# Fitting a minibinder to a Halogranum Amphi-Trp protein

The surface covered here is a patch of beta strands and neighboring loops on an Amphi-Trp domain-containing protein from Halogranum. A 94-residue minibinder lies across it. Every structure and outcome below is computed rather than measured, with binding judged by how a structure prediction model rates each interface.

Target sequence: MSKVTTLGELDVFDHVRVLLTDDTEIEGRATAIDYVPDERLRLELRPRHSGVRYELSAEHGGSRWSPVRVRRCDTEADAVEWESLGNVGGVSVRPDTSASV

Starting binder: GKKFKAAEVELLPSKDGEKFYLFVDFAYEEGGKKMADEFIFEYSKEELEEAEKKFEEFNKLAKEKDYEKLYKLVKELAKKYGAILPSEVDIPNN

The two are predicted to dock like this:
């Protein structure tokens, strides 16, 4: 399954580990998912007990997906500022069994 | 409006046992997007009985899937008692 499809089909609260192309690792629970196949992906990850938010985003340009870009902010900082971290290289998902019926 | 899908309620002690944190997390759909909200309440050690009572009340509503009532009560608690920021939680998460 592609990285985009894996990320877009997450449920809220799924725990995700993401390896960036520079070998930086981030992790968090999926807390916002806006996925339209063949159009766009936006995903928010939040590490537990942290004001840090990661935004993962990609667009489909008609024939292929763009790389999935990663940005980071600290929503508890005095000035909220998004910092680009680069692109997703790999994705690992551990589903949260708290999903509703 | 929000179409709630799940809620999780937890009560956890701080590292040194002097505080207790009540977490209420909601999963919902809104505008075609899957979303989450989190509310965190801090209780002192002296308030532990109150914290346990709120935990049982909120957890019962979550188990009964009465998410809209739970959300309303949690928002009311946040207005009355105040909620804390995620970074104020003193629990290992690294």
């Amino acid at each position: 399954m592609s990285k985009v499809t894996t990320l877009g089909e997450l449920d809220v609260f799924d725990h995700v580990r993401v390896l960036l192309t520079d070998d930086t690792e981030i992790e968090g629970r999926a807390t916002a998912i806006d996925y339209v196949p063949d159009e766009r992906l936006r995903l928010e990850l939040r590490p537990r007990h942290s004001g840090v938010r990661y935004e993962l985003s990609a667009e489909h340009g008609g024939s292929r997906w763009s790389p999935v870009r990663v940005r980071r902010c600290d929503t508890e900082a005095d000035a909220v500022e998004w910092e680009s971290l680069g692109n997703v290289g790999g994705v690992s998902v551990r589903p949260d069994t708290s999903a509703s019926v | 409006g929000k179409k709630f899908k799940a809620a999780e309620v937890e009560l956890l002690p701080s590292k040194d046992g002097e505080k207790f944190y009540l977490f209420v997390d909601f999963a919902y759909e809104e505008g075609g997007k899957k979303m989450a909200d989190e509310f965190i309440f801090e209780y002192s050690k002296e308030e532990l009985e109150e914290a346990e009572k709120k935990f049982e009340e909120f957890n019962k509503l979550a188990k009964e899937k009465d998410y809209e009532k739970l959300y309303k009560l949690v928002k009311e608690l946040a207005k009355k008692y105040g909620a804390i920021l995620p970074s104020e939680v003193d629990i290992p998460n690294n």

All edits are to the binder. Each mutant is built from and compared with the current lead, which begins as the starting design.

## The binder's strands and tail loop

Would you expect glutamine in place of Phe26, with asparagine in place of Pro86, to destabilize the complex? Prediction: yes, severely.

Phe26, on the second strand, only grazes the target's Phe13, while Pro86 in the tail loop rests against the target's His49 and Ser50. The mutant has no reliable modelled placement. Losing a hydrophobic ring could unsettle the binder's sheet, and losing proline could slacken the loop.

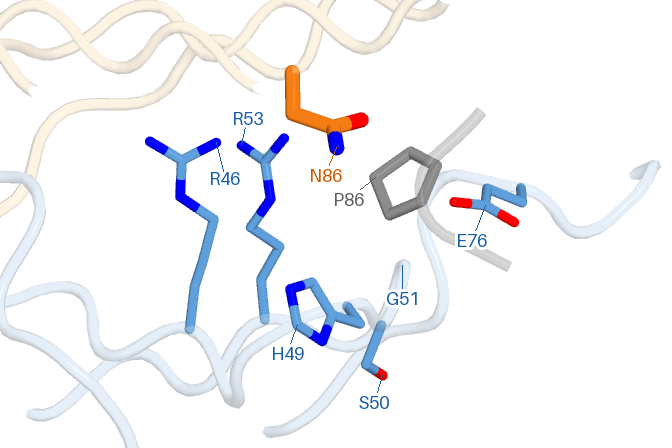
Asparagine in place of Pro86, overlaid on the earlier pose near the target's His49, Ser50 and Glu76, with the old side chain gray, the new one orange and target residues blue. Only one of the repeated predictions is pictured each time, with dashes for its possible hydrogen bonds; the text counts only contacts that most of the models share.

Is a mutant with aspartate in place of Glu8 and phenylalanine in place of Lys65 a stronger binder? Prediction: no, far weaker.

Glu8, on the first strand, lies against the target's Phe13 and hydrogen-bonds to its Ser98. Lys65 has no lasting target contact. The model cannot dock this mutant convincingly. Aspartate may be too short, though the new phenylalanine could also be responsible.

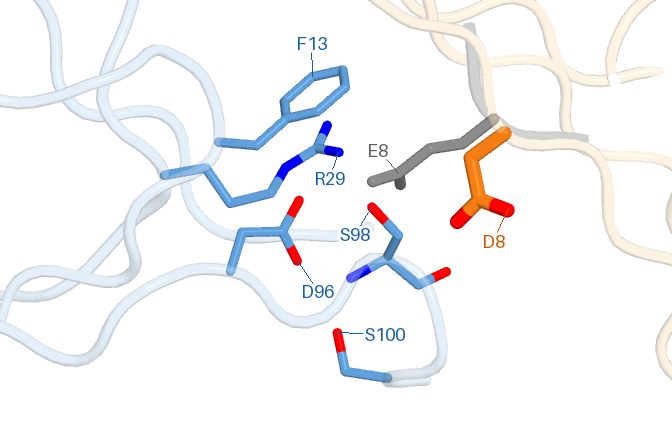
Aspartate in place of Glu8, near the target's Phe13, Arg29 and Ser98.

What is the effect on binding of isoleucine in place of Lys33, with glutamate in place of Asn93? Prediction: positive.

Position 33, on the third strand, meets the target's Asp34 before and after, while position 93 stays uninvolved. Glu8 loses its contact with the target's Phe13. These contacts do not explain the gain, although beta-branched isoleucine may steady the strand. Both edits enter the current lead.

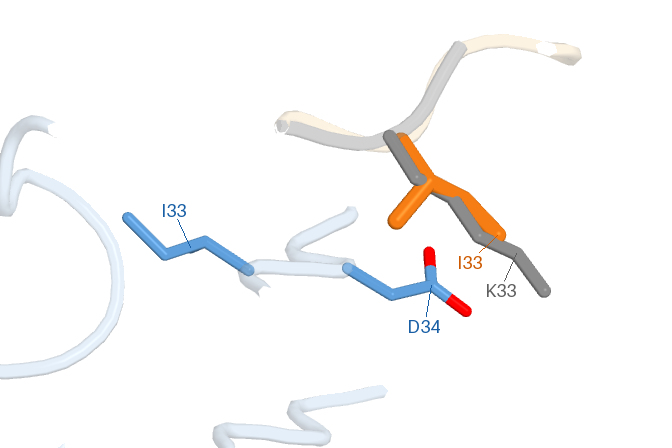
Isoleucine in place of the binder's Lys33, beside the target's Ile33 and Asp34.

Could arginine in place of Tyr81, with valine in place of Ile91, tighten the hold? Prediction: yes, a tighter hold.

Helix position 81 makes no persistent target contact in either form. In the tail, valine leans on the target's His49 just as isoleucine does. The smaller side chain may fit that ring better, but neither edit can take sole credit. Both are carried forward.

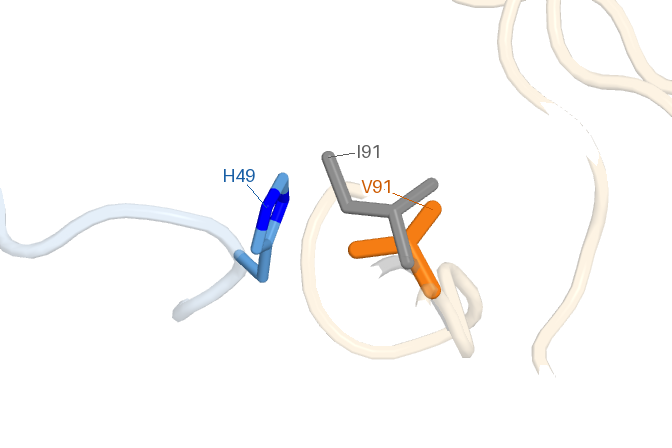
Valine in place of Ile91, next to the target's His49.

## The sheet facing the target's Phe13, Arg29 and Thr31

Is valine in place of Asp25, with serine in place of the binder's Ile33, worth synthesizing for tighter binding? Prediction: no, it probably binds much worse.

Asp25, on the second strand, touches the target's Phe13 and forms a salt bridge with its Arg29. Valine cannot pair with that charge, and serine offers less surface to the target's Asp34. Either loss might explain why no credible pose emerges.

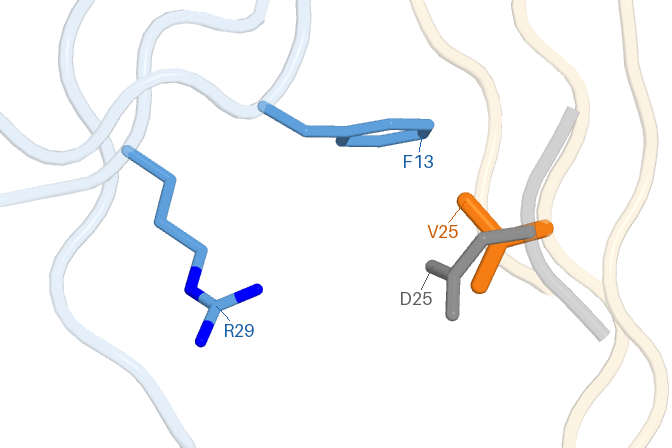
Valine in place of Asp25, near the target's Phe13 and Arg29.

Would lysine in place of Met35, with tyrosine in place of Glu38, destabilize the complex? Prediction: yes, greatly.

Both sit on the third strand. Position 35 skims the target's Val12, Thr31 and Ala32 either way. Glu38 pairs with the target's Arg29, whereas tyrosine lies against its Thr31 and Arg46. The binder shifts, and Glu8 picks up the Arg29 bridge. Adding net positive charge near target arginines may be the cost.

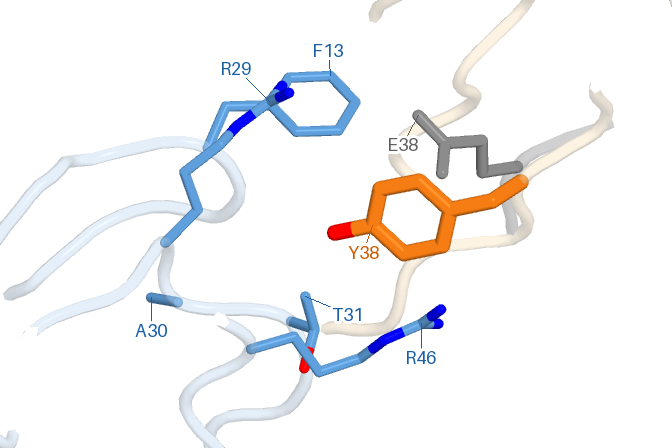
Tyrosine in place of Glu38, among the target's Arg29, Thr31 and Arg46.

Does histidine in place of Ala36 make a stronger binder? Prediction: no, a much weaker one.

Ala36 nestles against the target's Thr31, and their backbones hydrogen-bond, joining strand to strand. With histidine, the model finds no dependable docking. Backbone pairing demands a close approach, which a ring probably obstructs.

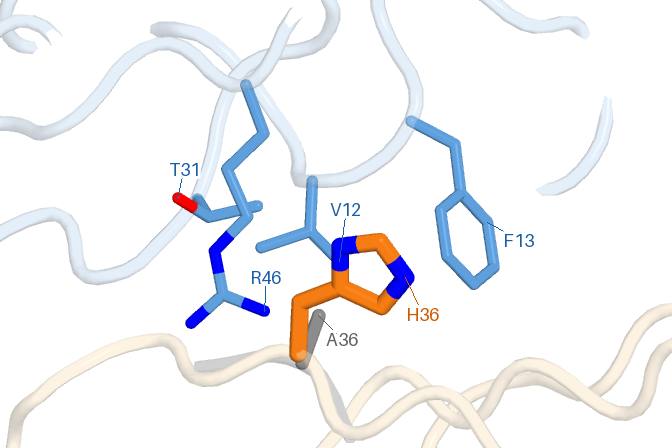
Histidine in place of Ala36, near the target's Val12, Phe13 and Thr31.

What is the effect of asparagine in place of Asp25, with alanine in place of Val91? Prediction: negative.

Asparagine keeps contact with the target's Phe13 but loses the salt bridge to its Arg29. Glu38 also releases that arginine, while Glu8 gains it. In the tail, alanine hardly reaches the target's His49. Lost charge and thinner packing could both contribute.

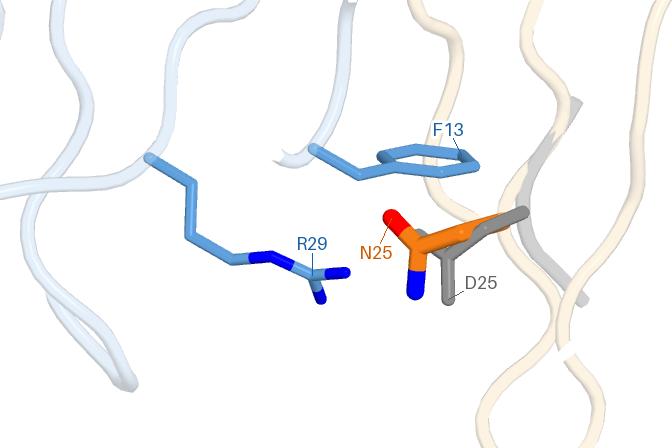
Asparagine in place of Asp25, beside the target's Phe13 and Arg29.

Could leucine in place of Phe23, with glutamate in place of Lys34, strengthen the grip? Prediction: no, it loosens.

Phe23, on the second strand, presses against the target's His49, which leucine only brushes. Lys34 forms a salt bridge with the target's Asp11 and hydrogen-bonds to the backbones of its Leu10 and Ile33. Glutamate loses these bonds and simply lies along the target's Ala32, Ile33 and Asp34. The binder moves, gaining links to the target's Arg29 and Arg46 but breaking Ala36's backbone pairing. An acid plausibly suits this acidic patch poorly.

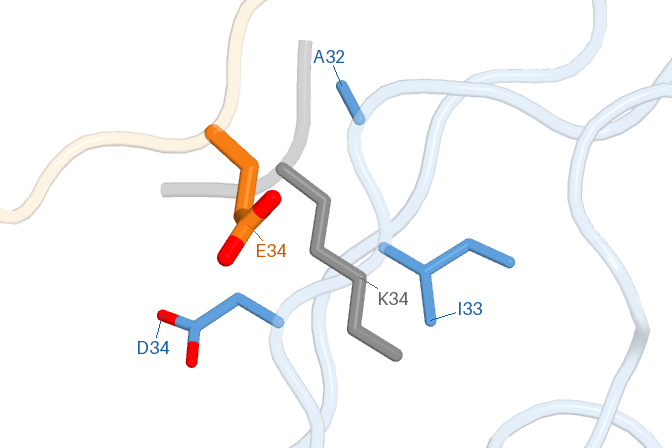
Glutamate in place of Lys34 by the target's Ala32, Ile33 and Asp34, with the old binder overlaid on the new pose.

Is alanine in place of Met35 worth making for tighter binding? Prediction: yes, likely worth it.

Both side chains make only glancing contact with the target's Val12, Thr31 and Ala32, so the contacts reveal no cause. Perhaps a long side chain hinders the neighboring backbone pairing, which would also fit the earlier lysine result. Alanine joins the current lead.

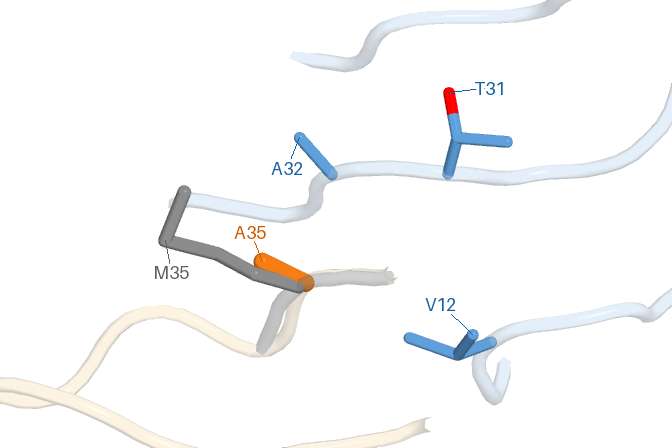
Alanine in place of Met35, near the target's Val12, Thr31 and Ala32.

## The target's loops around Val12, His49 and Glu76

Would you expect aspartate in place of Glu10, with leucine in place of Pro86, to destabilize the complex? Prediction: yes, badly.

Glu10 reaches from the first strand to form a salt bridge with the target's Arg48, and Pro86 sits on the target's His49 and Ser50. The mutant's position is left uncertain. The shorter acid may fall short, or the loop may need proline's rigidity. Neither proline replacement is tested alone.

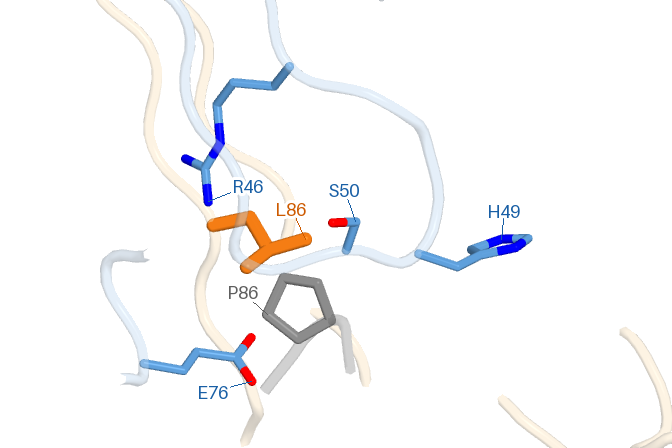
Leucine in place of Pro86, overlaid on the earlier pose near the target's His49, Ser50 and Glu76.

Is the mutant with leucine in place of Ala27 a stronger binder? Prediction: no, weaker by a wide margin.

Ala27 tucks its methyl group from the second strand against the target's Val12 and Phe13. Leucine yields no trustworthy pose. Its chemistry suits those hydrophobic neighbors, so size is the likely problem.

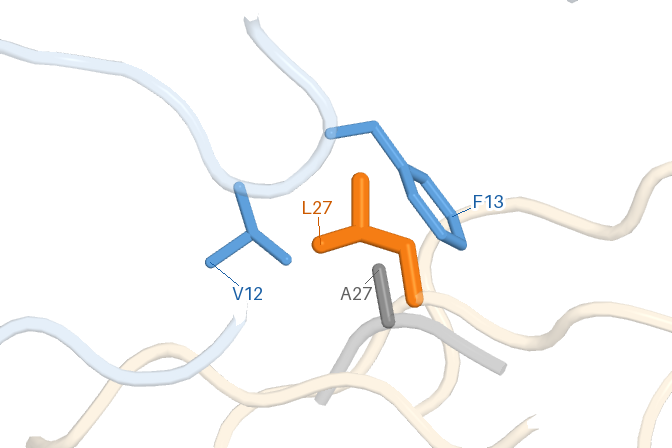
Leucine in place of Ala27, against the target's Val12 and Phe13.

How does glycine in place of Ser87 affect binding? Prediction: positive.

Ser87 hydrogen-bonds to the target's Glu76 through both backbone and side chain. Glycine keeps only the backbone bond, so added contact cannot explain the gain. Its flexibility may let the tail turn with less strain. The current lead takes this edit.

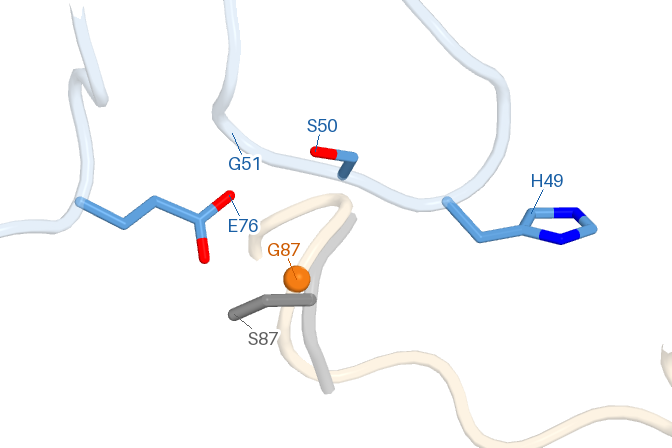
Glycine in place of Ser87, near the target's His49, Ser50 and Glu76.

Could glycine in place of Ala27, with leucine in place of Val91, give a tighter hold? Prediction: no, a far looser one.

Glycine scarcely meets the target's Val12 and Phe13, although Ala36 now touches that phenylalanine. Leucine preserves the contact with the target's His49. The missing methyl is a reasonable suspect, but leucine's different shape may matter too.

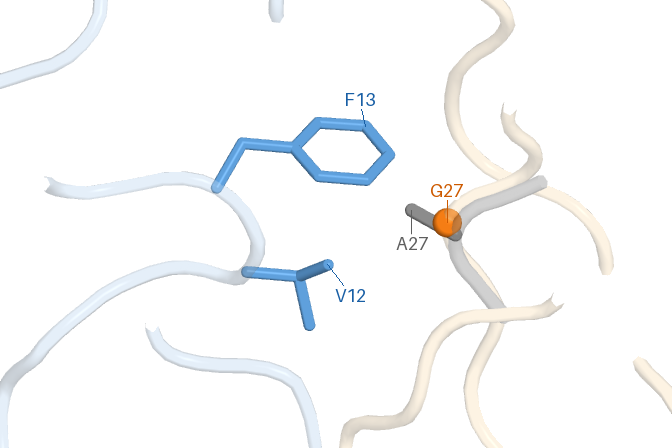
Glycine in place of Ala27, facing the target's Val12 and Phe13.

Is isoleucine in place of Leu85 worth synthesizing for tighter binding? Prediction: no, it probably binds far worse.

Leu85 lies against the target's Glu76, which isoleucine only grazes. Pro86 also leaves the target's His49 and Ser50, and Gly87 loses its backbone bond. New links from Glu10 to the target's His49 and from Glu38 to its Arg46 apparently cannot compensate. Branching closer to the backbone seems to displace this stretch of tail.

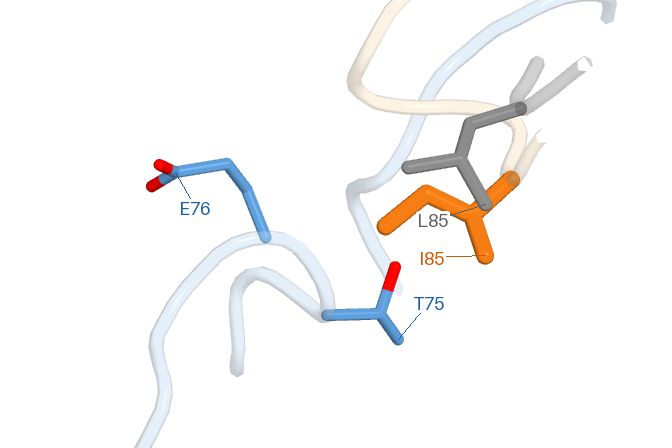
Isoleucine in place of Leu85, beside the target's Thr75 and Glu76.

Would valine in place of the binder's Ile33 destabilize the complex? Prediction: no, stability likely stays about the same.

Both beta-branched side chains rest on the target's Asp34, so the extra carbon seems dispensable. The current lead keeps isoleucine.

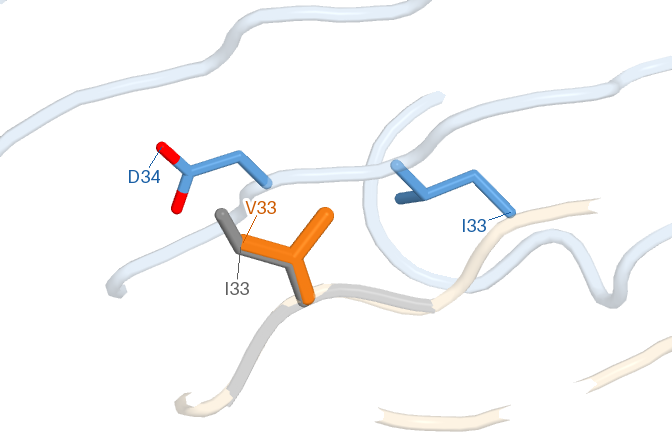
Valine in place of the binder's Ile33, beside the target's Ile33 and Asp34.

## The whole interface

The best design carries Ile33, Ala35, Arg81, Gly87, Val91 and Glu93. It has a confidently modelled interface and is predicted to bind far better than the start.

Final binder: GKKFKAAEVELLPSKDGEKFYLFVDFAYEEGGIKAADEFIFEYSKEELEEAEKKFEEFNKLAKEKDYEKLYKLVKELAKKRGAILPGEVDVPEN

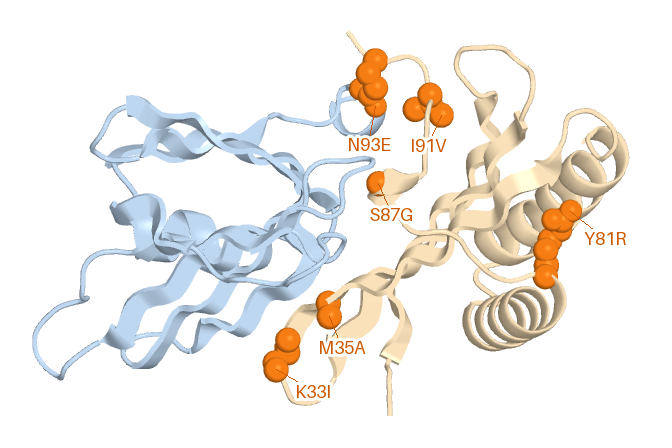
The final complex, with the target pale blue, the binder pale orange and side chains that differ from the start as orange spheres.

The predictions favor a close strand pairing, with binder positions 34 and 36 bonded to the backbones of the target's Ile33 and Thr31. They prefer isoleucine or valine at binder position 33, and alanine at 27, 35 and 36.

Charges appear best matched, with Lys34 facing the target's Asp11, Glu10 its Arg48, and acids near its Arg29. Glu8 makes that last bridge in the final model, with Asp25 against the target's Phe13. The evidence for these charges comes from paired edits and is less direct.

Around the target's His49, the models favor hydrophobic cover from Phe23, Pro86, Val89 and Val91, while Leu85 and Gly87 meet the target's Glu76. They argue most clearly against bulk at binder positions 27 and 36 and isoleucine at 85, and more tentatively against shortening the glutamates, reversing Lys34's charge or replacing Pro86.